Client: A tryptophan and a phenylalanine, each on a strand, stand out at this site on archaeal BtuD, the ATP-binding protein of vitamin B12 import.

The target sequence is: MTLPKVLILDEPTIGLDTQTRRRLWDYIKKVNESGTTIFLTTHYMDEADLVSNWIDILDHGKIIASGVPAELKNALGRDMVYIETSNDAAATEALKSLESVREVKAASQGLVVTINVDGTHLLPQIMNMLKDKGIEISSINLKKPTLDDVFVHYTGRDIRNAGAEKLHRIMPKVVR

The starting 63-residue minibinder is: GPPLLVLMNVDDYEEALEALREYFDEKKRSGELSPEEADEKFEIFKRALDRAMEEEERRRRRQ

Predicted starting complex, target first:
């Protein structure tokens, strides 16, 4: 057996098609599960989110955020619950009574509930409350912020093509 | 998207640090990175390793 105790991979999936990239990530996970410590760099935030115990987000050669991915995303306080019910109007009123709920909006199908706590803890409470009120849930889905959202939060820059002028308006020049 | 540095399952600080040192020394020897680039990247990776180990130690002492 020749696997090292520590493996360092620099952009290991760059240039690969989607299927090949998935297989390589599966292999990396298997190597890690066998006890190998892995450092890797990547620009694929969704993939890093799935496999990492710890990440550092870099901007212009500087570490701008560090931590466990779930904790970084939770710190934004922007979890959303997408829910479809047997009676959306009644559900809206019930959901608004919860202290942890910031906003309830109607969507094209069902409701979008914005919460200010970790939604993982709140979902069972929502389900129990609606059940107790005789409201059936046909669909419920928790959507957490992404690592892209964390990047935008710390830098003020839109990942999309925002341009220097729009970045200027989002991040005024403040020298410290 | 922006570049990320990902760490998975860091158990032994000294082994990880030595592996990082050897990796960037090899990049210097091969010419893939200039000495300045290699040193800069090494420091970034070392800071990431240090932060991850500090957090793991804090979690162990809190159990």
């Amino acid at each position: 057996m020749t696997l090292p105790k520590v493996l360092i991979l620099d952009e290991p999936t760059i240039g690969l098609d989607t299927q090949t990239r998935r297989r390589l990530w599966d292999y990396i996970k298997k190597v890690n599960e066998s006890g190998t410590t892995i450092f890797l760099t990547t620009h694929y935030m969704d993939e890093a989110d799935l496999v990492s115990n710890w990440i550092d987000i870099l901007d212009h050669g500087k570490i701008i955020a560090s931590g466990v991915p779930a904790e970084l995303k939770n710190a934004l306080g922007r979890d959303m619950v997408y829910i479809e019910t047997s009676n959306d109007a009644a559900a809206t009123e019930a959901l608004k009574s919860l202290e942890s709920v910031r906003e309830v909006k109607a969507a094209s199908q069902g409701l979008v509930v914005t919460i200010n706590v970790d939604g993982t803890h709140l979902l069972p409470q929502i389900m129990n409350m609606l059940k107790d009120k005789g409201i059936e849930i046909s669909s419920i889905n928790l959507k957490k912020p992404t690592l892209d959202d964390v990047f935008v939060h710390y830098t003020g820059r839109d990942i999309r093509n925002a341009g220097a002028e729009k970045l200027h308006r989002i991040m005024p020049k403040v020298v410290r | 998207g922006p570049p990320l540095l990902v760490l998975m399952n860091v158990d032994d600080y000294e082994e990880a640090l030595e592996a990082l040192r050897e990796y960037f020394d090899e990049k210097k020897r091969s010419g893939e990175l200039s000495p300045e680039e290699a040193d800069e990247k090494f420091e970034i990776f070392k800071r990431a390793l240090d932060r991850a180990m500090e957090e793991e130690e804090r979690r162990r002492r809190r159990q």

How do they meet?

Consultant: Every structure and binding outcome here is a computed prediction, with nothing measured. Binder residues 4 to 8 form a strand that hydrogen-bonds to two target strands, one carrying Trp54 and the other Phe39. Two binder helices cover these rings and their neighbours.

Client: For the first trial, should Leu7→Gln go into affinity maturation?

Consultant: Yes, it is predicted to boost binding. Like leucine, glutamine at this strand position lies against target Phe39 and Trp54 and pairs with the Trp54 backbone. It adds a backbone hydrogen bond to target Asn53, while binder Val10 gains contact with Phe39, suggesting a better-seated strand. This variant becomes the incumbent, the design that substitutions are made in and judged against.

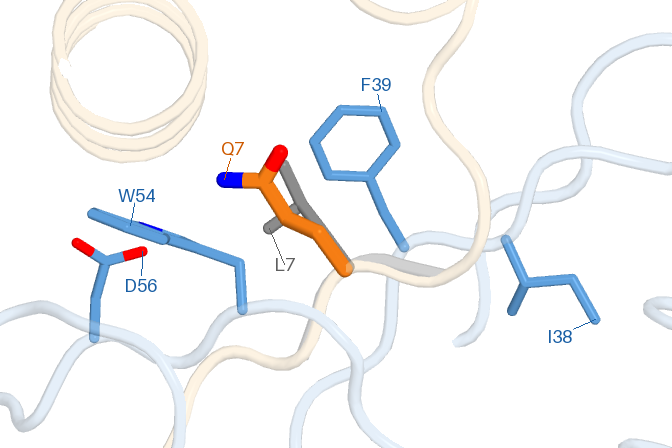
Leu7→Gln beside target Phe39 and Trp54, with the old side chain gray, the new one orange and target residues blue. Each close-up shows one of several predicted models, with close polar atoms joined by dashes; the text follows the consensus of the predictions, so the two can differ.

Client: What happens to binding with Met8→Ile?

Consultant: Predicted binding gets weaker. At the end of the binder strand, methionine nestles among target Ile28, Asn32, Ile38 and Val51. The variant has no reliable placement, but shorter, branched isoleucine may fit this largely hydrophobic pocket poorly.

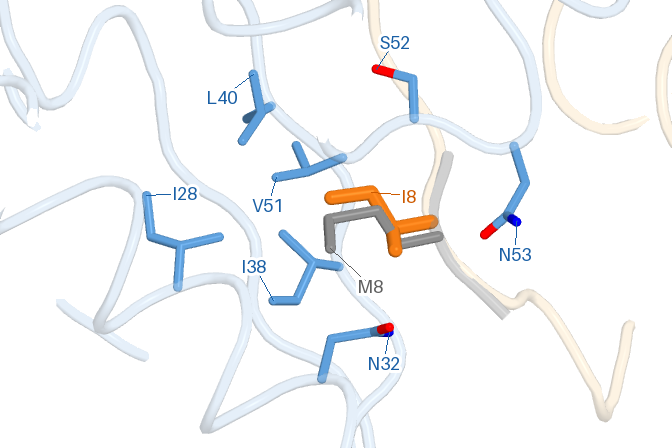
Met8→Ile with target Ile28, Asn32, Ile38 and Val51.

Client: Does Met8→Tyr hurt or help?

Consultant: It is predicted to hurt badly. No dependable arrangement replaces methionine's pocket contacts. A rigid ring with a hydroxyl probably cannot follow the path of a slender, flexible chain.

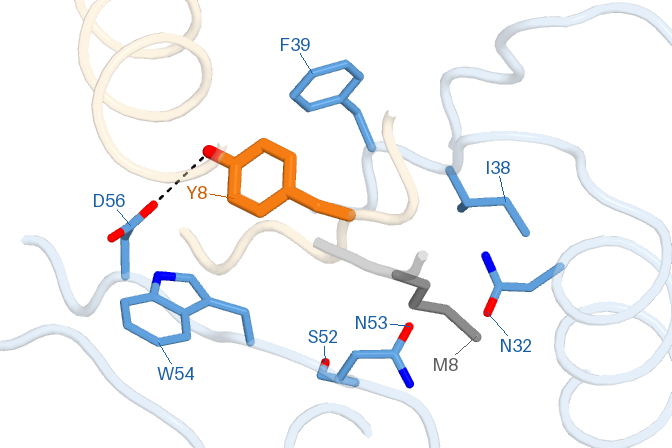
Met8→Tyr with target Asn32, Ile38, Phe39 and Trp54.

Client: Can Tyr23→Ile out-bind the incumbent?

Consultant: No, it is expected to fall far short. Tyr23, in the binder's first helix, rests on target Ile8. The variant's placement is uncertain, so I can only infer that isoleucine lacks the reach or flat surface needed there.

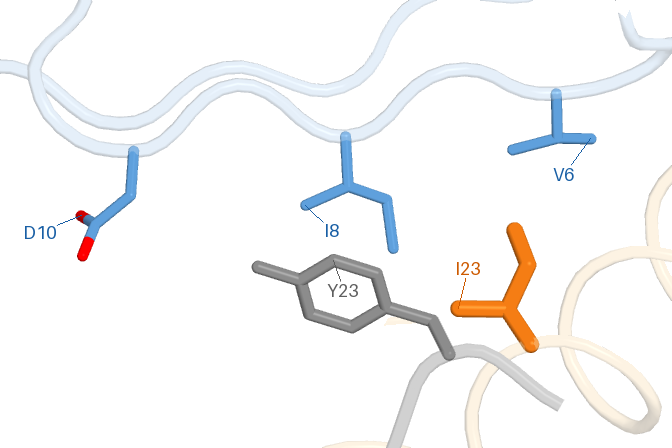
Tyr23→Ile near target Val6, Ile8 and Asp10.

Client: We are deciding what to keep. Should Glu15→Trp bind worse than the incumbent?

Consultant: Yes, the prediction is worse. This first-helix glutamate touches target Lys5 and forms a salt bridge with it. Tryptophan's contacts are unresolved, but it cannot supply the negative charge, a likely reason for the loss.

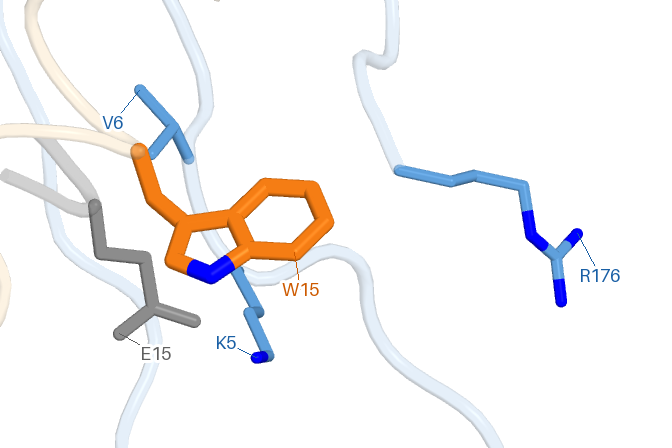
Glu15→Trp with target Lys5, Val6 and Arg176.

Client: Does Arg59→Trp belong in the maturation round?

Consultant: No, it is predicted to undermine binding severely. In the incumbent, Arg59 on the second helix forms a salt bridge with target Glu71. The variant yields no trustworthy complex; losing the charge and adding a bulky ring could both contribute.

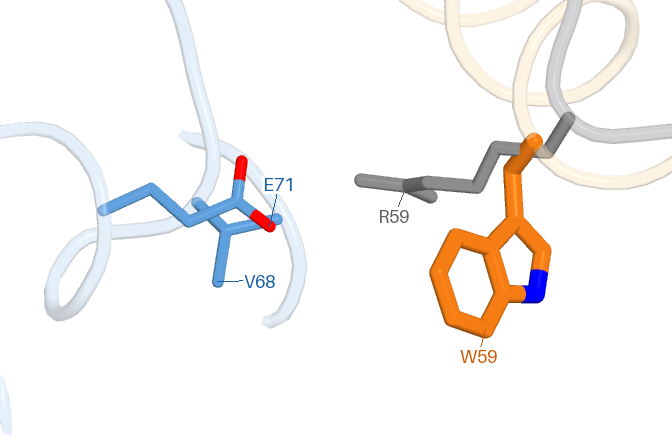
Arg59→Trp near target Val68 and Glu71.

Client: What happens if we go with Ile44→Leu?

Consultant: Predicted binding is roughly unchanged. From the second helix, isoleucine touches target Leu58 and Gly61, whereas leucine touches Leu58 and Ile63. That looks like an even trade between similar hydrophobic side chains, and the incumbent keeps Ile44.

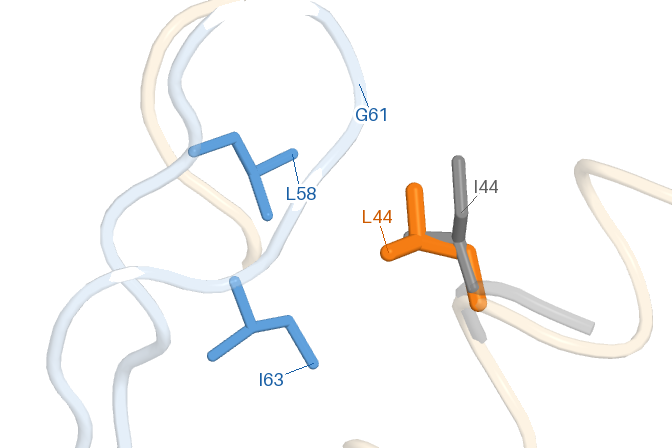
Ile44→Leu beside target Leu58, Gly61 and Ile63.

Client: Tell me whether Glu15→Asp hurts or helps.

Consultant: It hurts predicted binding. Aspartate retains the salt bridge to target Lys5 but loses glutamate's packing against it. Since it is one methylene shorter, reach appears to matter alongside charge.

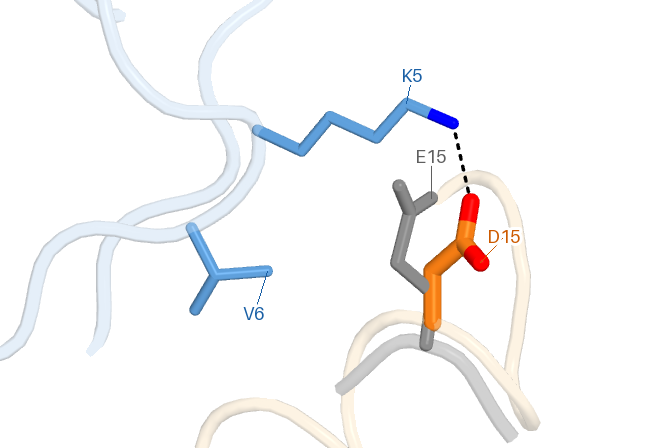
Glu15→Asp beside target Lys5 and Val6.

Client: Could Gln7→Tyr beat the incumbent?

Consultant: No, its computed binding falls far short. Glutamine sits against target Phe39 and Trp54, with backbone bonds to Asn53 and Trp54, while the tyrosine variant cannot be placed reliably. Another ring there may crowd the strand out of position.

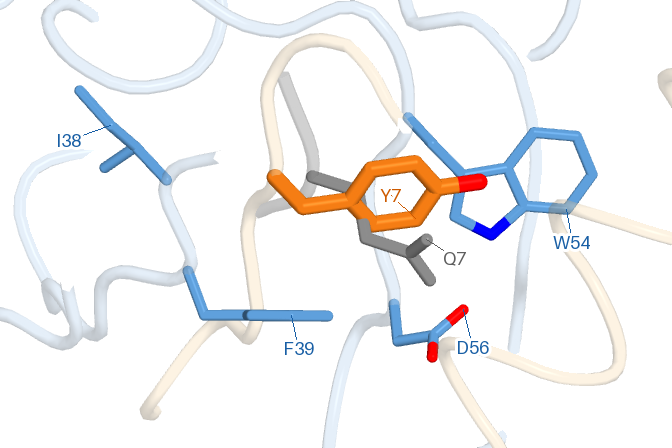
Gln7→Tyr with target Ile38, Phe39, Trp54 and Asp56.

Client: Should we expect Met8→Ser to bind worse than the incumbent?

Consultant: Yes, far worse in the prediction. Its bound geometry is uncertain, but small, polar serine would presumably leave empty the space methionine fills between target Ile28, Ile38 and Val51.

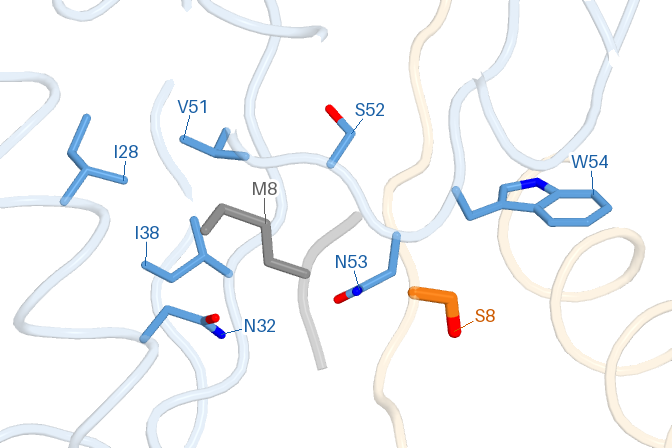
Met8→Ser, laid onto the earlier design's pose, among target Ile28, Asn32, Ile38 and Val51.

Client: Should Leu49→Ile go forward for maturation?

Consultant: No, it is expected to weaken binding. Leu49 on the binder's second helix leans on target Phe39, and the variant has no convincing docked structure. Branching nearer the backbone may spoil that fit or suit the helix less well.

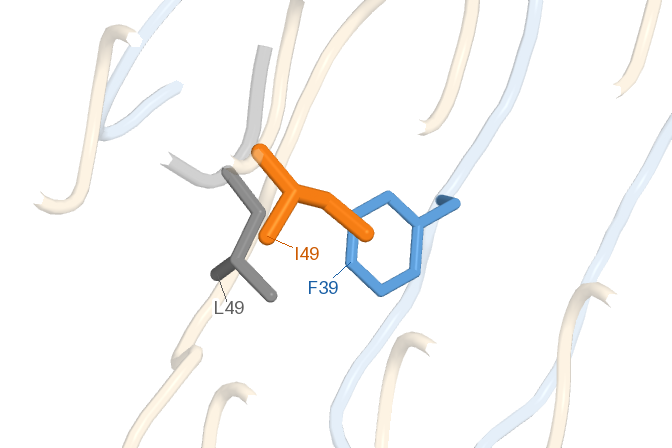
Leu49→Ile beside target Phe39.

Client: How does binding respond to Ala52→Asn?

Consultant: It is predicted to improve greatly. Both residues contact target Trp54 from the second helix, so the contacts alone do not explain the gain. A small amide might cover the indole ring better than a methyl does. Asn52 joins Gln7 in the incumbent.

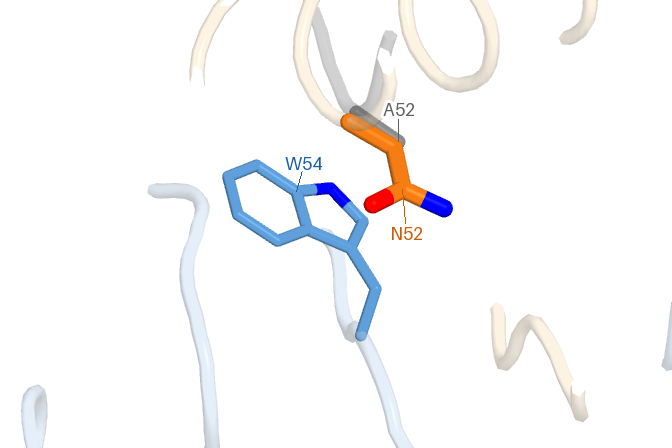
Ala52→Asn beside target Trp54.

Client: Is Glu55→Ala a help or a hindrance?

Consultant: A help, by prediction. This second-helix glutamate touches target Trp54 but also sits near target Glu71, another negative charge. Alanine keeps the ring contact, and the gain plausibly comes from removing the repulsion. Ala55 is carried forward too.

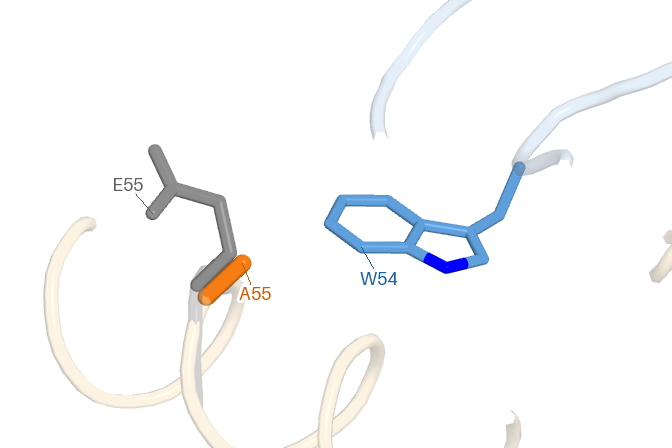
Glu55→Ala beside target Trp54.

Client: With those substitutions in place, can Met8→Tyr out-bind the incumbent?

Consultant: No, it again falls far short in predicted binding. Methionine's contacts with target Ile28, Asn32, Ile38 and Val51 give way to an unresolved complex. The helix changes apparently do nothing to make this pocket accept a ring.

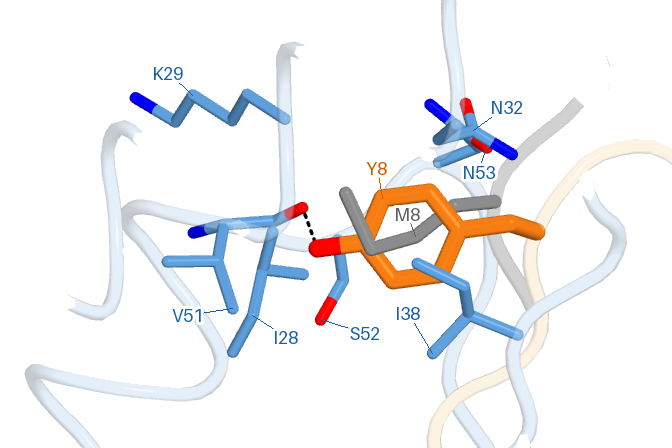
Met8→Tyr with target Ile28, Lys29, Asn32, Ile38 and Val51.

Client: Would Val10→Tyr bind worse than the incumbent?

Consultant: Yes, modelled binding is far worse. In the loop after the binder strand, valine touches target Thr37 and Phe39. Tyrosine keeps Thr37 and adds a backbone hydrogen bond there, but loses Phe39. Binder Asn9 also loses its hydrogen bond to target Asn32, and binder Pro2 its contact with target Glu11, suggesting a disturbance at both ends of the strand.

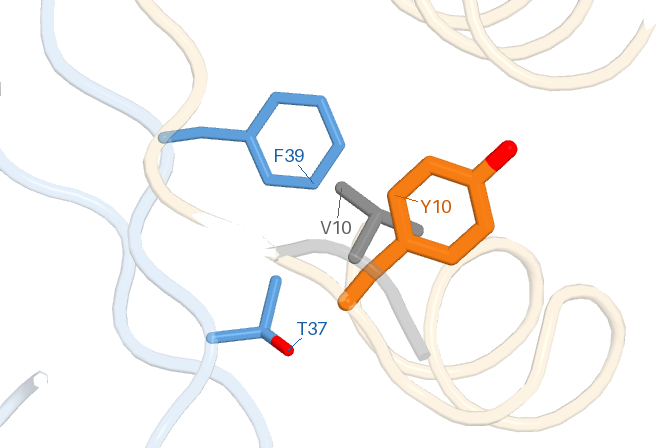
Val10→Tyr beside target Thr37 and Phe39.

Client: Is Leu49→Phe one for the maturation round?

Consultant: No, it is predicted to cut binding sharply. Phenylalanine touches target Phe39 just as leucine does, so the contacts leave the loss unexplained. Together with the isoleucine trial, it suggests that leucine's particular shape matters.

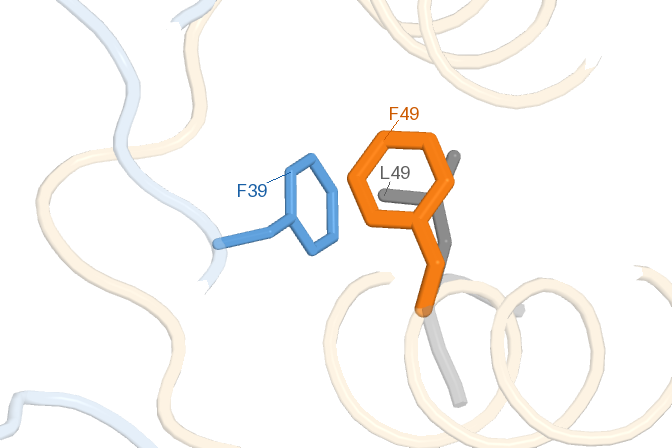
Leu49→Phe beside target Phe39.

Client: What does Gln7→Met do to binding?

Consultant: Predicted binding gets much weaker. Methionine only grazes target Ile38, Phe39, Asn53 and Trp54, and the backbone bonds to the latter two disappear. Binder Pro2 also leaves target Glu11, Thr41 and Thr42. Similar length is apparently insufficient to seat the strand as glutamine does.

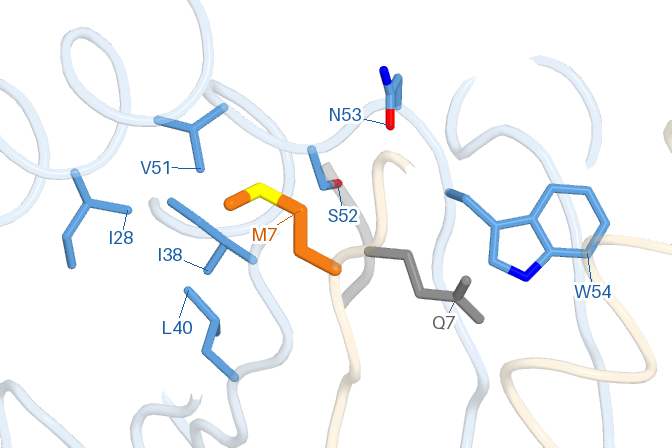
Gln7→Met with target Ile38, Leu40, Asn53 and Trp54.

Client: Say whether Asn52→Tyr helps or hurts.

Consultant: It is expected to hurt a great deal. Tyrosine still meets target Trp54, but binder Pro2 loses target Glu11 and Thr42, and binder Pro3 loses target Phe151. The larger ring may shift the whole binder, with costs far from the substitution.

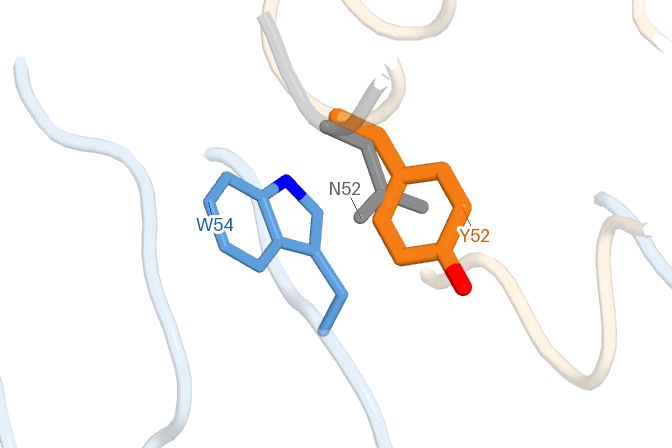
Asn52→Tyr beside target Trp54.

Client: Can Leu5→Ala bind more tightly than the incumbent?

Consultant: No, the prediction puts it far behind. Either residue makes the strand's backbone hydrogen bond to target Asp56. With alanine, however, binder Pro2 trades target Glu11, Thr41 and Thr42 for Met45 and Phe151, while binder Pro3 gains packing on target Leu58. Leucine may brace the binder's own fold, though these contacts do not establish that.

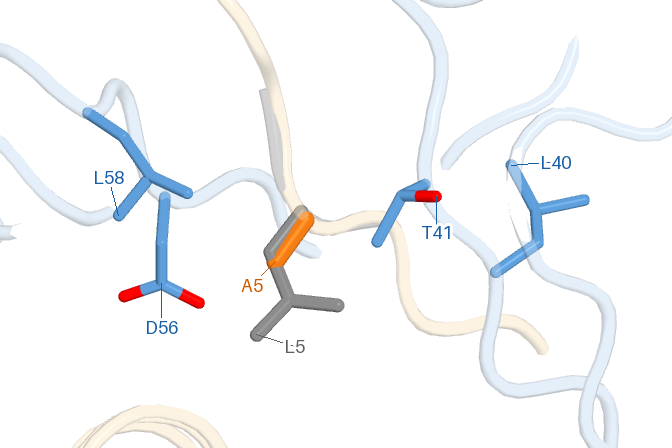
Leu5→Ala with target Leu40, Thr41, Asp56 and Leu58.

Client: Which design comes out best overall?

Consultant: The one combining Leu7→Gln, Ala52→Asn and Glu55→Ala. It is predicted to bind far better than the starting design, and its interface is modelled with confidence.

Its sequence is: GPPLLVQMNVDDYEEALEALREYFDEKKRSGELSPEEADEKFEIFKRALDRNMEAEERRRRRQ

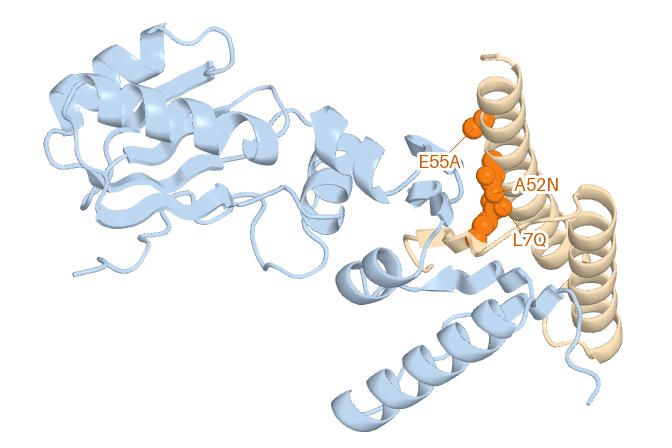
The whole final complex, with the target pale blue, the binder pale orange and the substituted side chains Gln7, Asn52 and Ala55 as orange spheres.

Client: So what does this target want from a binder?

Consultant: The predictions favor a strand that pairs with target Ile38, Leu40 and Thr42 on one side and Asn53, Trp54 and Asp56 on the other. In and around that binder strand, they favor leucine at 5, glutamine at 7, flexible hydrophobic methionine in the pocket at 8, and compact valine at 10.

On the binder helices, they favor Glu15 reaching target Lys5, Tyr23 against target Ile8, and Leu49 against target Phe39. Over target Trp54, modest side chains do best: asparagine at 52 and uncharged alanine at 55. Binder position 44 accepts isoleucine or leucine, while 59 prefers arginine to tryptophan.

They argue against placing an acid near target Glu71, trimming binder positions 5, 8 or 15, and introducing large rings. Every aromatic substitution tried, at binder positions 7, 8, 10, 15, 49, 52 and 59, lowers predicted binding, even though the site itself offers aromatic partners.